The target is an ester cyclase from unclassified Acidobacteriota.

Target sequence: MSAMEVTRMNGENKALCRRVVDCINSRQLDEGAALHAPFYVYQGPGMQFRGPEGWRQLVTMYLNAFPDMVLQIDDVIAEGDKVALRFTAKGTHRGELAGINGTGRPVTVPCISVMRFANGKIIEEYEVFDNLGLFQSIGRMPALTAEV

Starting minibinder sequence: SAVREYISRLGRLIIEIAAVANRIDRSSGAEREGLKKALSKLLDELERAYALREEIYELIERDEGGEVSESMARASLNMVLQAVEYLLRKYRR

Computed backbone of the complex, before any changes:
């Protein structure tokens, strides 16, 4: 494998990763879903979703809870057929998340996803984020009882 | 539904425990002792609720509400259970 082929493949995979983030930030979920293979698998904190429809379902769950959500790319590292994306998810908790109605609290959640690519599509994604920290952030906000 | 109510109960307990724990860090004396007792009671309640999780998974599997509804319920349950398991590990073991 030549150094030029590796650099080109890394550049292409990085661009695809950035395009998915752009689709989420611009609410172009049809375009975002189309970037995922039919056999795509997402694995997150206790969660699993499959295919472009599963990806849309996952993103919609967070957009329902955080309608103003924005993903800020912090780092993009490509190696082989994978990209590691470090990003920060920001938003305001206005909709229901895991049985908790919107609290109005702003949240900032650092995330890391590792995605695998084949034939110009995302085929696998593994994501970690601070799930407890997310709950702690929304828990400090009941305006009547919180010390904010 | 029973599944939604269970998830909501766990979420509220997580929130309340986090709030009390944060107050403990900024307290002292009699206030701190009172907050520790409140935390212990909340953790007892959390532990009892957590013990019911397998029954909730069974309800999700038996509910024929469609693949979208089941996937979302399972994701929500797993999200709160992960936080619950962390809190119990941190404060009870």
């Amino acid at each position: 494998m030549s150094a030029m082929e590796v650099t080109r493949m890394n550049g292409e995979n990085k661009a695809l990763c950035r395009r998915v983030v752009d689709c989420i930030n611009s609410r172009q979920l049809d375009e975002g879903a189309a970037l995922h293979a039919p056999f795509y698998v997402y694995q997150g904190p206790g969660m699993q979703f499959r295919g472009p429809e599963g990806w849309r379902q996952l993103v919609t769950m967070y957009l329902n809870a955080f309608p103003d959500m924005v993903l800020q790319i912090d780092d993009v590292i490509a190696e082989g057929d994978k990209v590691a994306l470090r990003f920060t998810a920001k938003g305001t908790h206005r909709g229901e998340l895991a049985g908790i109605n919107g609290t109005g609290r702003p949240v900032t959640v650092p995330c890391i996803s590792v995605m695998r690519f084949a034939n110009g599509k995302i085929i696998e994604e593994y994501e970690v984020f601070d799930n407890l920290g997310l709950f702690q952030s929304i828990g400090r906000m009941p305006a009547l009882t919180a010390e904010v | 539904s029973a599944v939604r109510e269970y998830i909501s109960r766990l979420g509220r307990l997580i929130i309340e425990i986090a709030a009390v724990a944060n107050r403990i860090d900024r307290s002292s004396g009699a206030e701190r002792e009172g907050l520790k007792k409140a935390l212990s009671k909340l953790l007892d309640e959390l532990e009892r609720a957590y013990a019911l999780r397998e029954e909730i998974y069974e309800l999700i599997e038996r509910d024929e509400g469609g693949e979208v509804s089941e996937s979302m319920a399972r994701a929500s349950l797993n999200m709160v259970l992960q936080a619950v398991e962390y809190l119990l590990r941190k404060y009870r073991r």

All structures and binding effects described here are predicted by computation, and none is measured in an experiment.

## Step 1: N78->Q

The substitution N78->Q, in helix 3 of the binder, is predicted to weaken binding. It keeps the amide group and lengthens the side chain by one carbon. Neither the starting design nor the variant has a reliable placement on the target, so contacts cannot explain the loss. The starting design remains the parent, the best design so far and the one each step modifies.

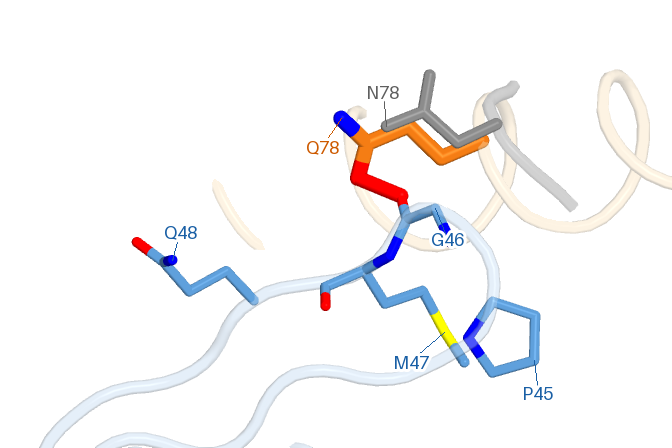
Binder N78->Q is shown with target P45, G46, M47 and Q48, with the old side chain in gray, the new one in orange and target residues in blue. Here and below, any dashes link polar atoms that lie close in one sampled model; the discussion ignores those that don't recur across predictions.

## Step 2: I7->F, R23->H

Together, I7->F and R23->H in binder helix 1 give a predicted loss. Both introduce rings, and the second gives up a dependable positive charge. The binding geometry stays uncertain, and neither substitution is kept.

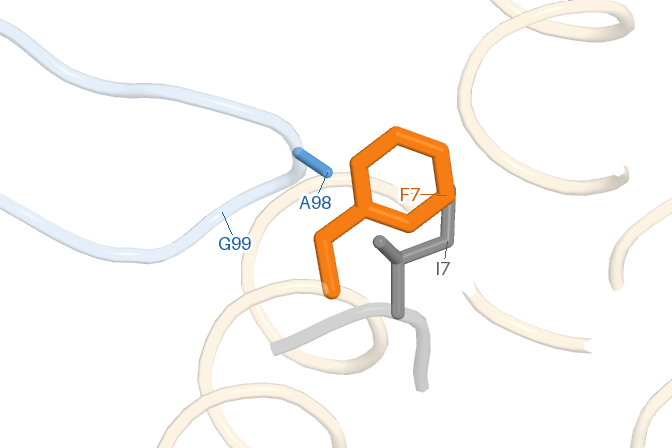
Binder I7->F is shown with target A98 and G99.

## Step 3: I15->V, M79->R, V80->Q

Combining I15->V in binder helix 1 with M79->R and V80->Q in helix 3 is computed to be unfavorable. All three reduce hydrophobic character, which may matter, but there is no trustworthy model of the complex to check this against. The parent stands.

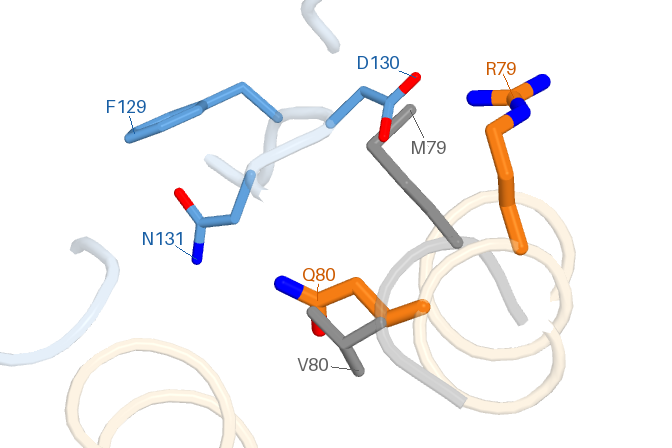
Binder M79->R and V80->Q appear with target F129, D130 and N131, with the parent overlaid on the variant's pose.

## Step 4: I15->Y, S76->D, M79->L

The binder takes I15->Y in helix 1 and S76->D and M79->L in helix 3, a set that is expected to hurt. An added aromatic ring, a negative charge and a branched replacement for methionine leave the docking unresolved. The set is dropped.

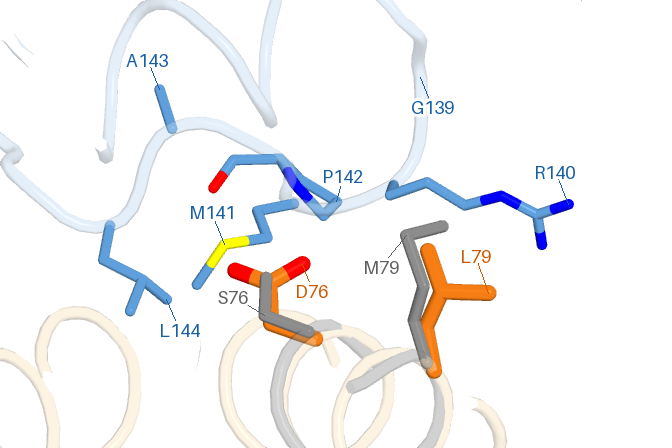
Binder M79->L and S76->D appear with target G139 through L144, with the parent superimposed on the variant's pose.

## Step 5: M72->I

M72->I in binder helix 3 brings a predicted loss. Isoleucine is still hydrophobic, but it is stiffer and bulkier next to the backbone. With neither design convincingly docked, the cause stays open, and the parent keeps its methionine.

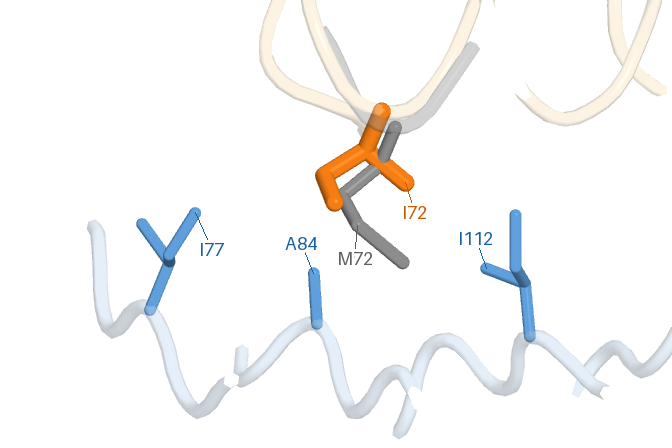
Binder M72->I is drawn with target I77, A84 and I112, with the parent aligned to the variant's pose.

## Step 6: R4->Q, N22->V, L87->I

R4->Q and N22->V in binder helix 1, with L87->I in helix 3, are predicted to weaken binding. They remove a charge and add two beta-branched residues, a class that generally suits helices less well than leucine. No dependable contacts are available to explain the result, and the parent is unchanged.

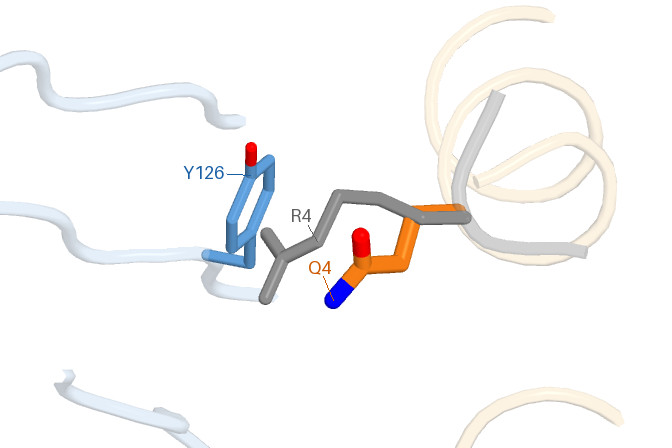
Binder R4->Q is drawn with target Y126, with the parent overlaid on the variant's pose.

## Step 7: M79->S, A83->V, L87->H

Three substitutions along binder helix 3, M79->S, A83->V and L87->H, are computed to be unfavorable. Spaced about a turn apart, they reshape one face of the helix and make it more polar overall. How that face meets the target is undetermined, and none is carried forward.

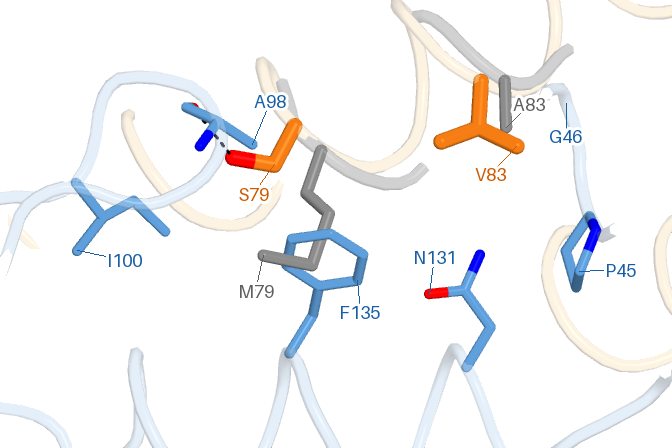
Binder M79->S and A83->V appear with target P45, G46, A98, I100, N131 and F135, with the parent aligned to the variant's pose.

## Step 8: V68->I, M79->F

Pairing V68->I in a binder loop with M79->F in helix 3 is expected to hurt. Both add hydrophobic bulk, but that is not enough to settle the binder into a defined position on the target. The parent stays.

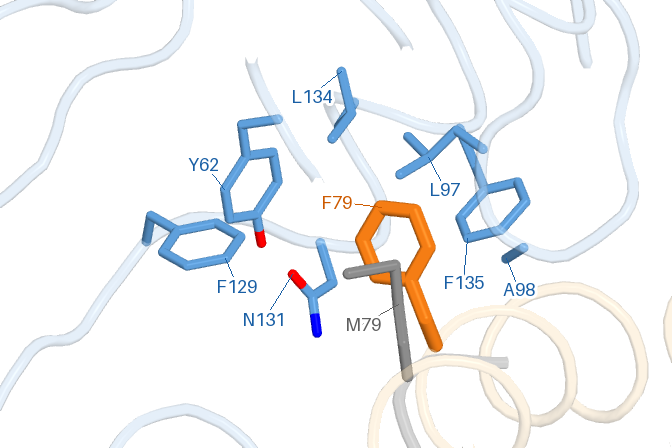
Binder M79->F is shown with target Y62, L97, A98, F129, N131, L134 and F135.

## Step 9: I7->P, M72->A, L87->Y

With I7->P in binder helix 1 and M72->A and L87->Y in helix 3, predicted binding is essentially unchanged. Proline usually disrupts a helix, but a parent with no clear binding mode may have little to lose. The starting design remains the parent.

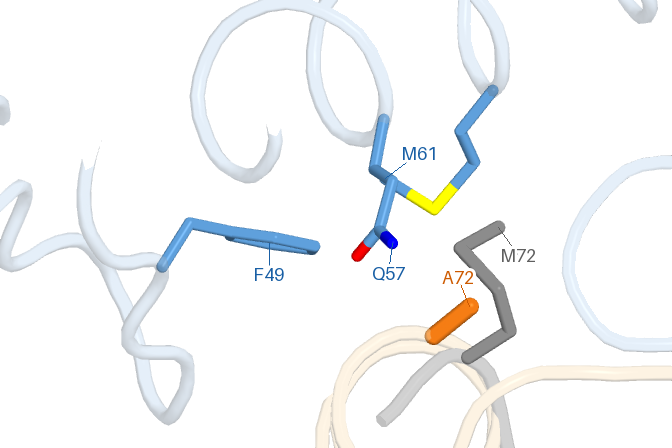
Binder M72->A is shown with target F49, Q57 and M61.

## Step 10: R4->L, R23->H, M79->Y

R4->L and R23->H in binder helix 1, plus M79->Y in helix 3, produce a predicted loss. Two arginines disappear and a rigid ring replaces a flexible chain. The placement is too uncertain to blame any one change, and all three are discarded.

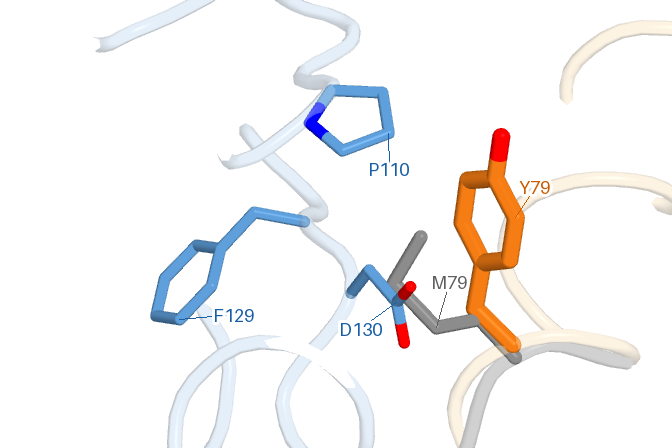
Binder M79->Y appears with target P110, F129 and D130, with the parent superimposed on the variant's pose.

## Step 11: A18->L, N22->E, A83->S

A18->L and N22->E in binder helix 1, plus A83->S in helix 3, produce a large predicted gain. The binder now has a well-defined position on the target. Its L18 rests against target L132, F135 and Q136, while its S83 hydrogen-bonds to target N131 and touches F135. Binder E22 has no consistent partner on the target in this model.

Leucine plausibly reaches a largely hydrophobic helical surface that alanine is too short to cover, and serine supplies a hydroxyl for the target's amide with little added bulk. The three arrive together, so their shares of the gain are unknown. This variant becomes the parent.

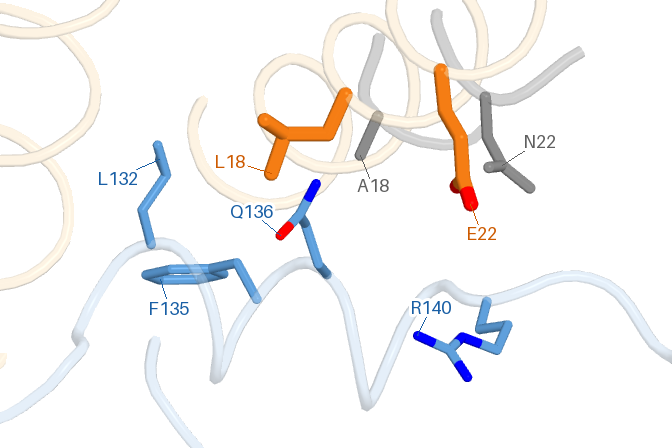
Binder A18->L and N22->E are shown with target L132, F135, Q136 and R140.

## Step 12: G11->E, I15->Y, Y86->M

G11->E and I15->Y in binder helix 1, with Y86->M in helix 3, are predicted to weaken binding sharply. In the parent, G11 only grazes target I100 and F135, I15 nestles among target I100, F135, I138 and G139, and Y86 leans on target L132. The variant can no longer be placed reliably.

Glutamate may force a charge against hydrophobic side chains, and tyrosine may be too large for the space isoleucine fills. Losing the ring at binder position 86 could also contribute. The step 11 design remains the parent.

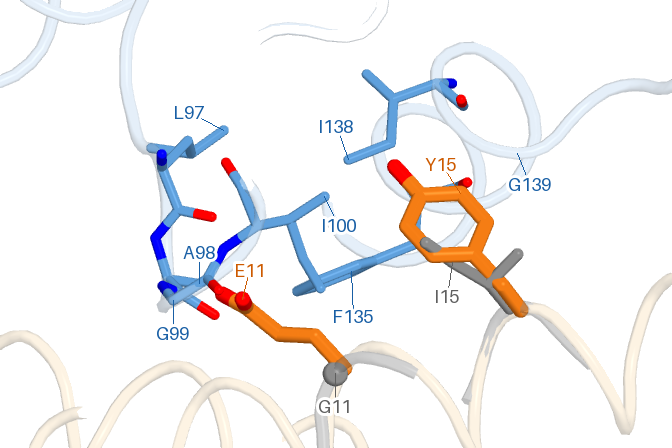
Binder I15->Y and G11->E appear with target L97 through I100, F135, I138 and G139, with the variant overlaid on the parent's pose.

## Step 13: A30->G

A30->G in binder helix 2 is computed to be roughly neutral. Neither residue makes a lasting contact with the target, which probably explains why removing the methyl group matters so little. The parent keeps alanine.

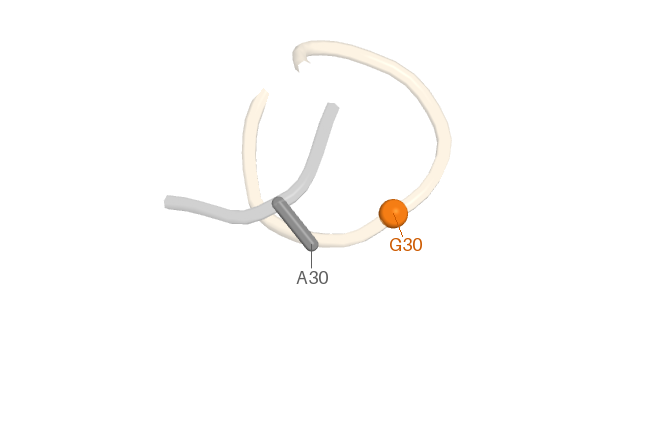
Binder A30->G is shown with no target residue near enough to draw.

## Step 14: I15->H, Q82->T

I15->H in binder helix 1 and Q82->T in helix 3 are computed to be strongly unfavorable. Binder H15 still touches target G139 and gains packing and a hydrogen bond with R140, but it gives up isoleucine's contacts with target I100, F135 and I138. Binder Q82 lies against target P45 and hydrogen-bonds to N131, whereas the shorter T82 only brushes N131.

The effects spread: binder L18 loses target F135, and binder M79 trades target N131 for M47. The new hydrogen bond apparently cannot repay the lost hydrophobic packing and glutamine contacts. Both substitutions are dropped.

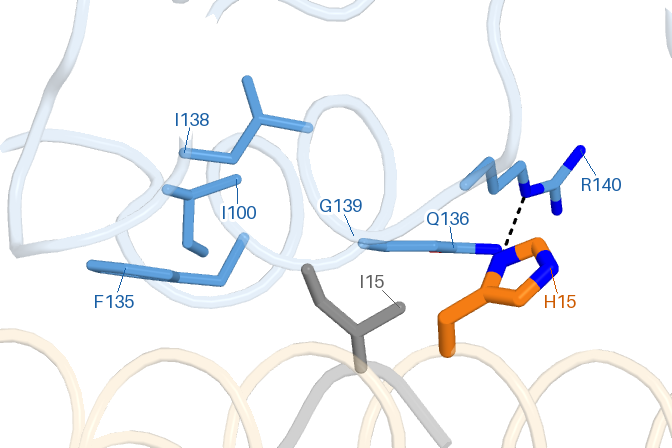
Binder I15->H is drawn with target I100, F135, Q136, I138, G139 and R140.

## Step 15: G11->A, S76->Y

G11->A in binder helix 1 and S76->Y in helix 3 are predicted to strengthen binding. Where glycine only skims the target, A11 sets a methyl group against target I100. Binder S76 has no stable contact, but Y76 reaches target M61, L97 and A98.

Both changes plausibly bury more hydrophobic surface, and alanine may also steady the helix. Neither is tested alone, and both pass into the new parent.

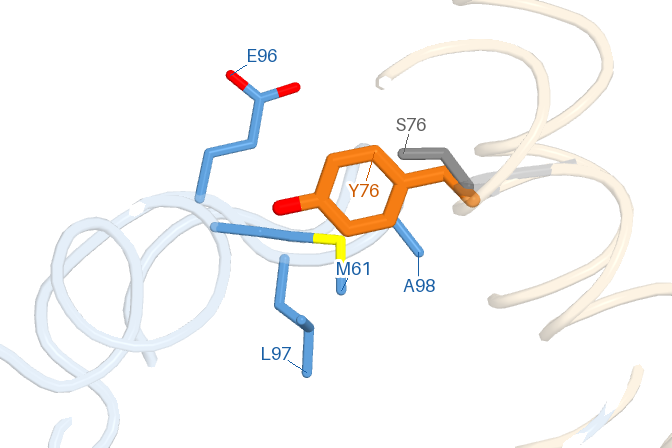
Binder S76->Y is drawn with target M61, E96, L97 and A98.

## Step 16: M72->S

M72->S in binder helix 3 is expected to help. The parent's M72 lies against target M61, while S72 makes no persistent contact, so the contacts alone do not explain the gain.

One possibility is that bulk here is unnecessary or crowding, especially with binder Y76, a turn away, also touching target M61. That fits the predicted loss with isoleucine in step 5 and the neutral set containing alanine in step 9, though both lack reliable structures. The serine variant becomes the parent.

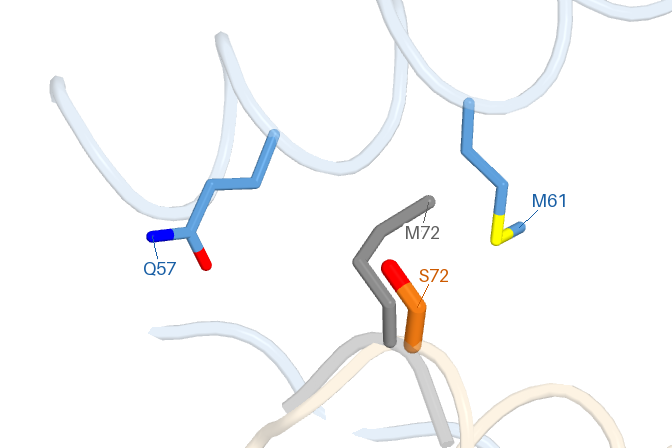
Binder M72->S is shown with target Q57 and M61.

## Step 17: S8->A, I14->V, I60->L

S8->A and I14->V in binder helix 1, with I60->L in helix 2, are computed to be favorable. Binder A8 stays against target G99 but loses serine's hydrogen bond to that residue's backbone. Binder V14 retains isoleucine's contact with target F135, and binder position 60 has no regular target contact before or after.

No new contact at these positions accounts for the gain. Alanine and leucine favor helices more than the residues they replace, so a steadier binder fold is one possible reason. All three are kept.

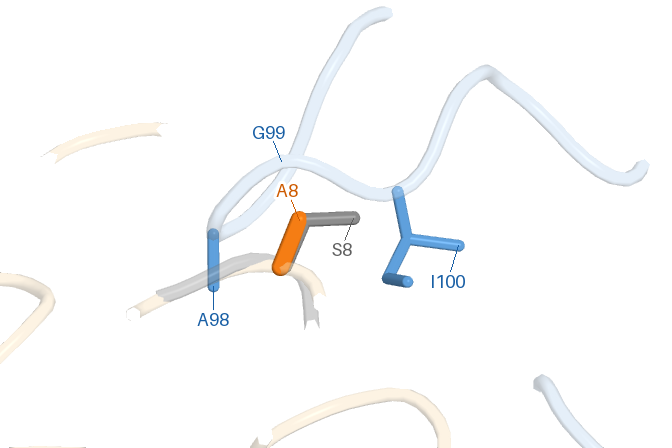
Binder S8->A is shown with target A98, G99 and I100.

## The resulting design

The step 17 design is the best overall, with a confidently modelled interface and a large predicted gain over the start. It carries S8->A, G11->A, I14->V, A18->L, N22->E, I60->L, M72->S, S76->Y and A83->S.

Final sequence: SAVREYIARLARLVIEILAVAERIDRSSGAEREGLKKALSKLLDELERAYALREEIYELLERDEGGEVSESSARAYLNMVLQSVEYLLRKYRR

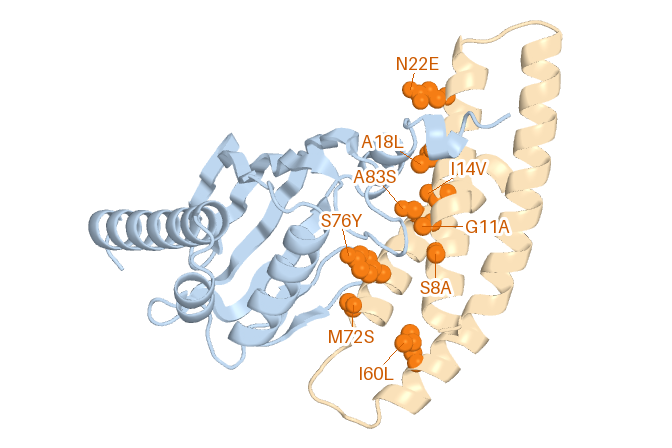
The whole final complex is shown with the target in pale blue, the binder in pale orange and side chains that differ from the start as orange spheres.

## What this target wants from a binder

The predictions favor two helices covering a hydrophobic patch centered on target F135. On binder helix 1, aliphatic V14, I15 and L18 all meet that ring, with I15 extending to target I100 and I138, and L18 to target L132. Small nonpolar residues suit binder positions 8 and 11, against target G99 and I100, while binder I7 covers target A98. Binder E22 forms a salt bridge with target R140 in the final model, although its separate value is untested.

On binder helix 3, the favored pattern mixes packing with hydrogen bonds. Small A75 fits against target M47, F49 and M61, and aromatic Y76 spans target M61, L97 and A98. Binder M79 and V80 join the cluster around target F135, and binder Y86 covers target L132. Target N131 is the polar anchor, hydrogen-bonding with binder Q82, S83 and the backbone of M79, while binder N78 bonds to the backbone of target G46. At binder position 72, serine is preferred to methionine.

The predictions argue against a charge at binder position 11, a ring at 15, a shortened side chain at 82 and replacement of M79. Each of these cautions rests on combined substitutions, and the one for M79 comes only from designs with no reliable placement on the target.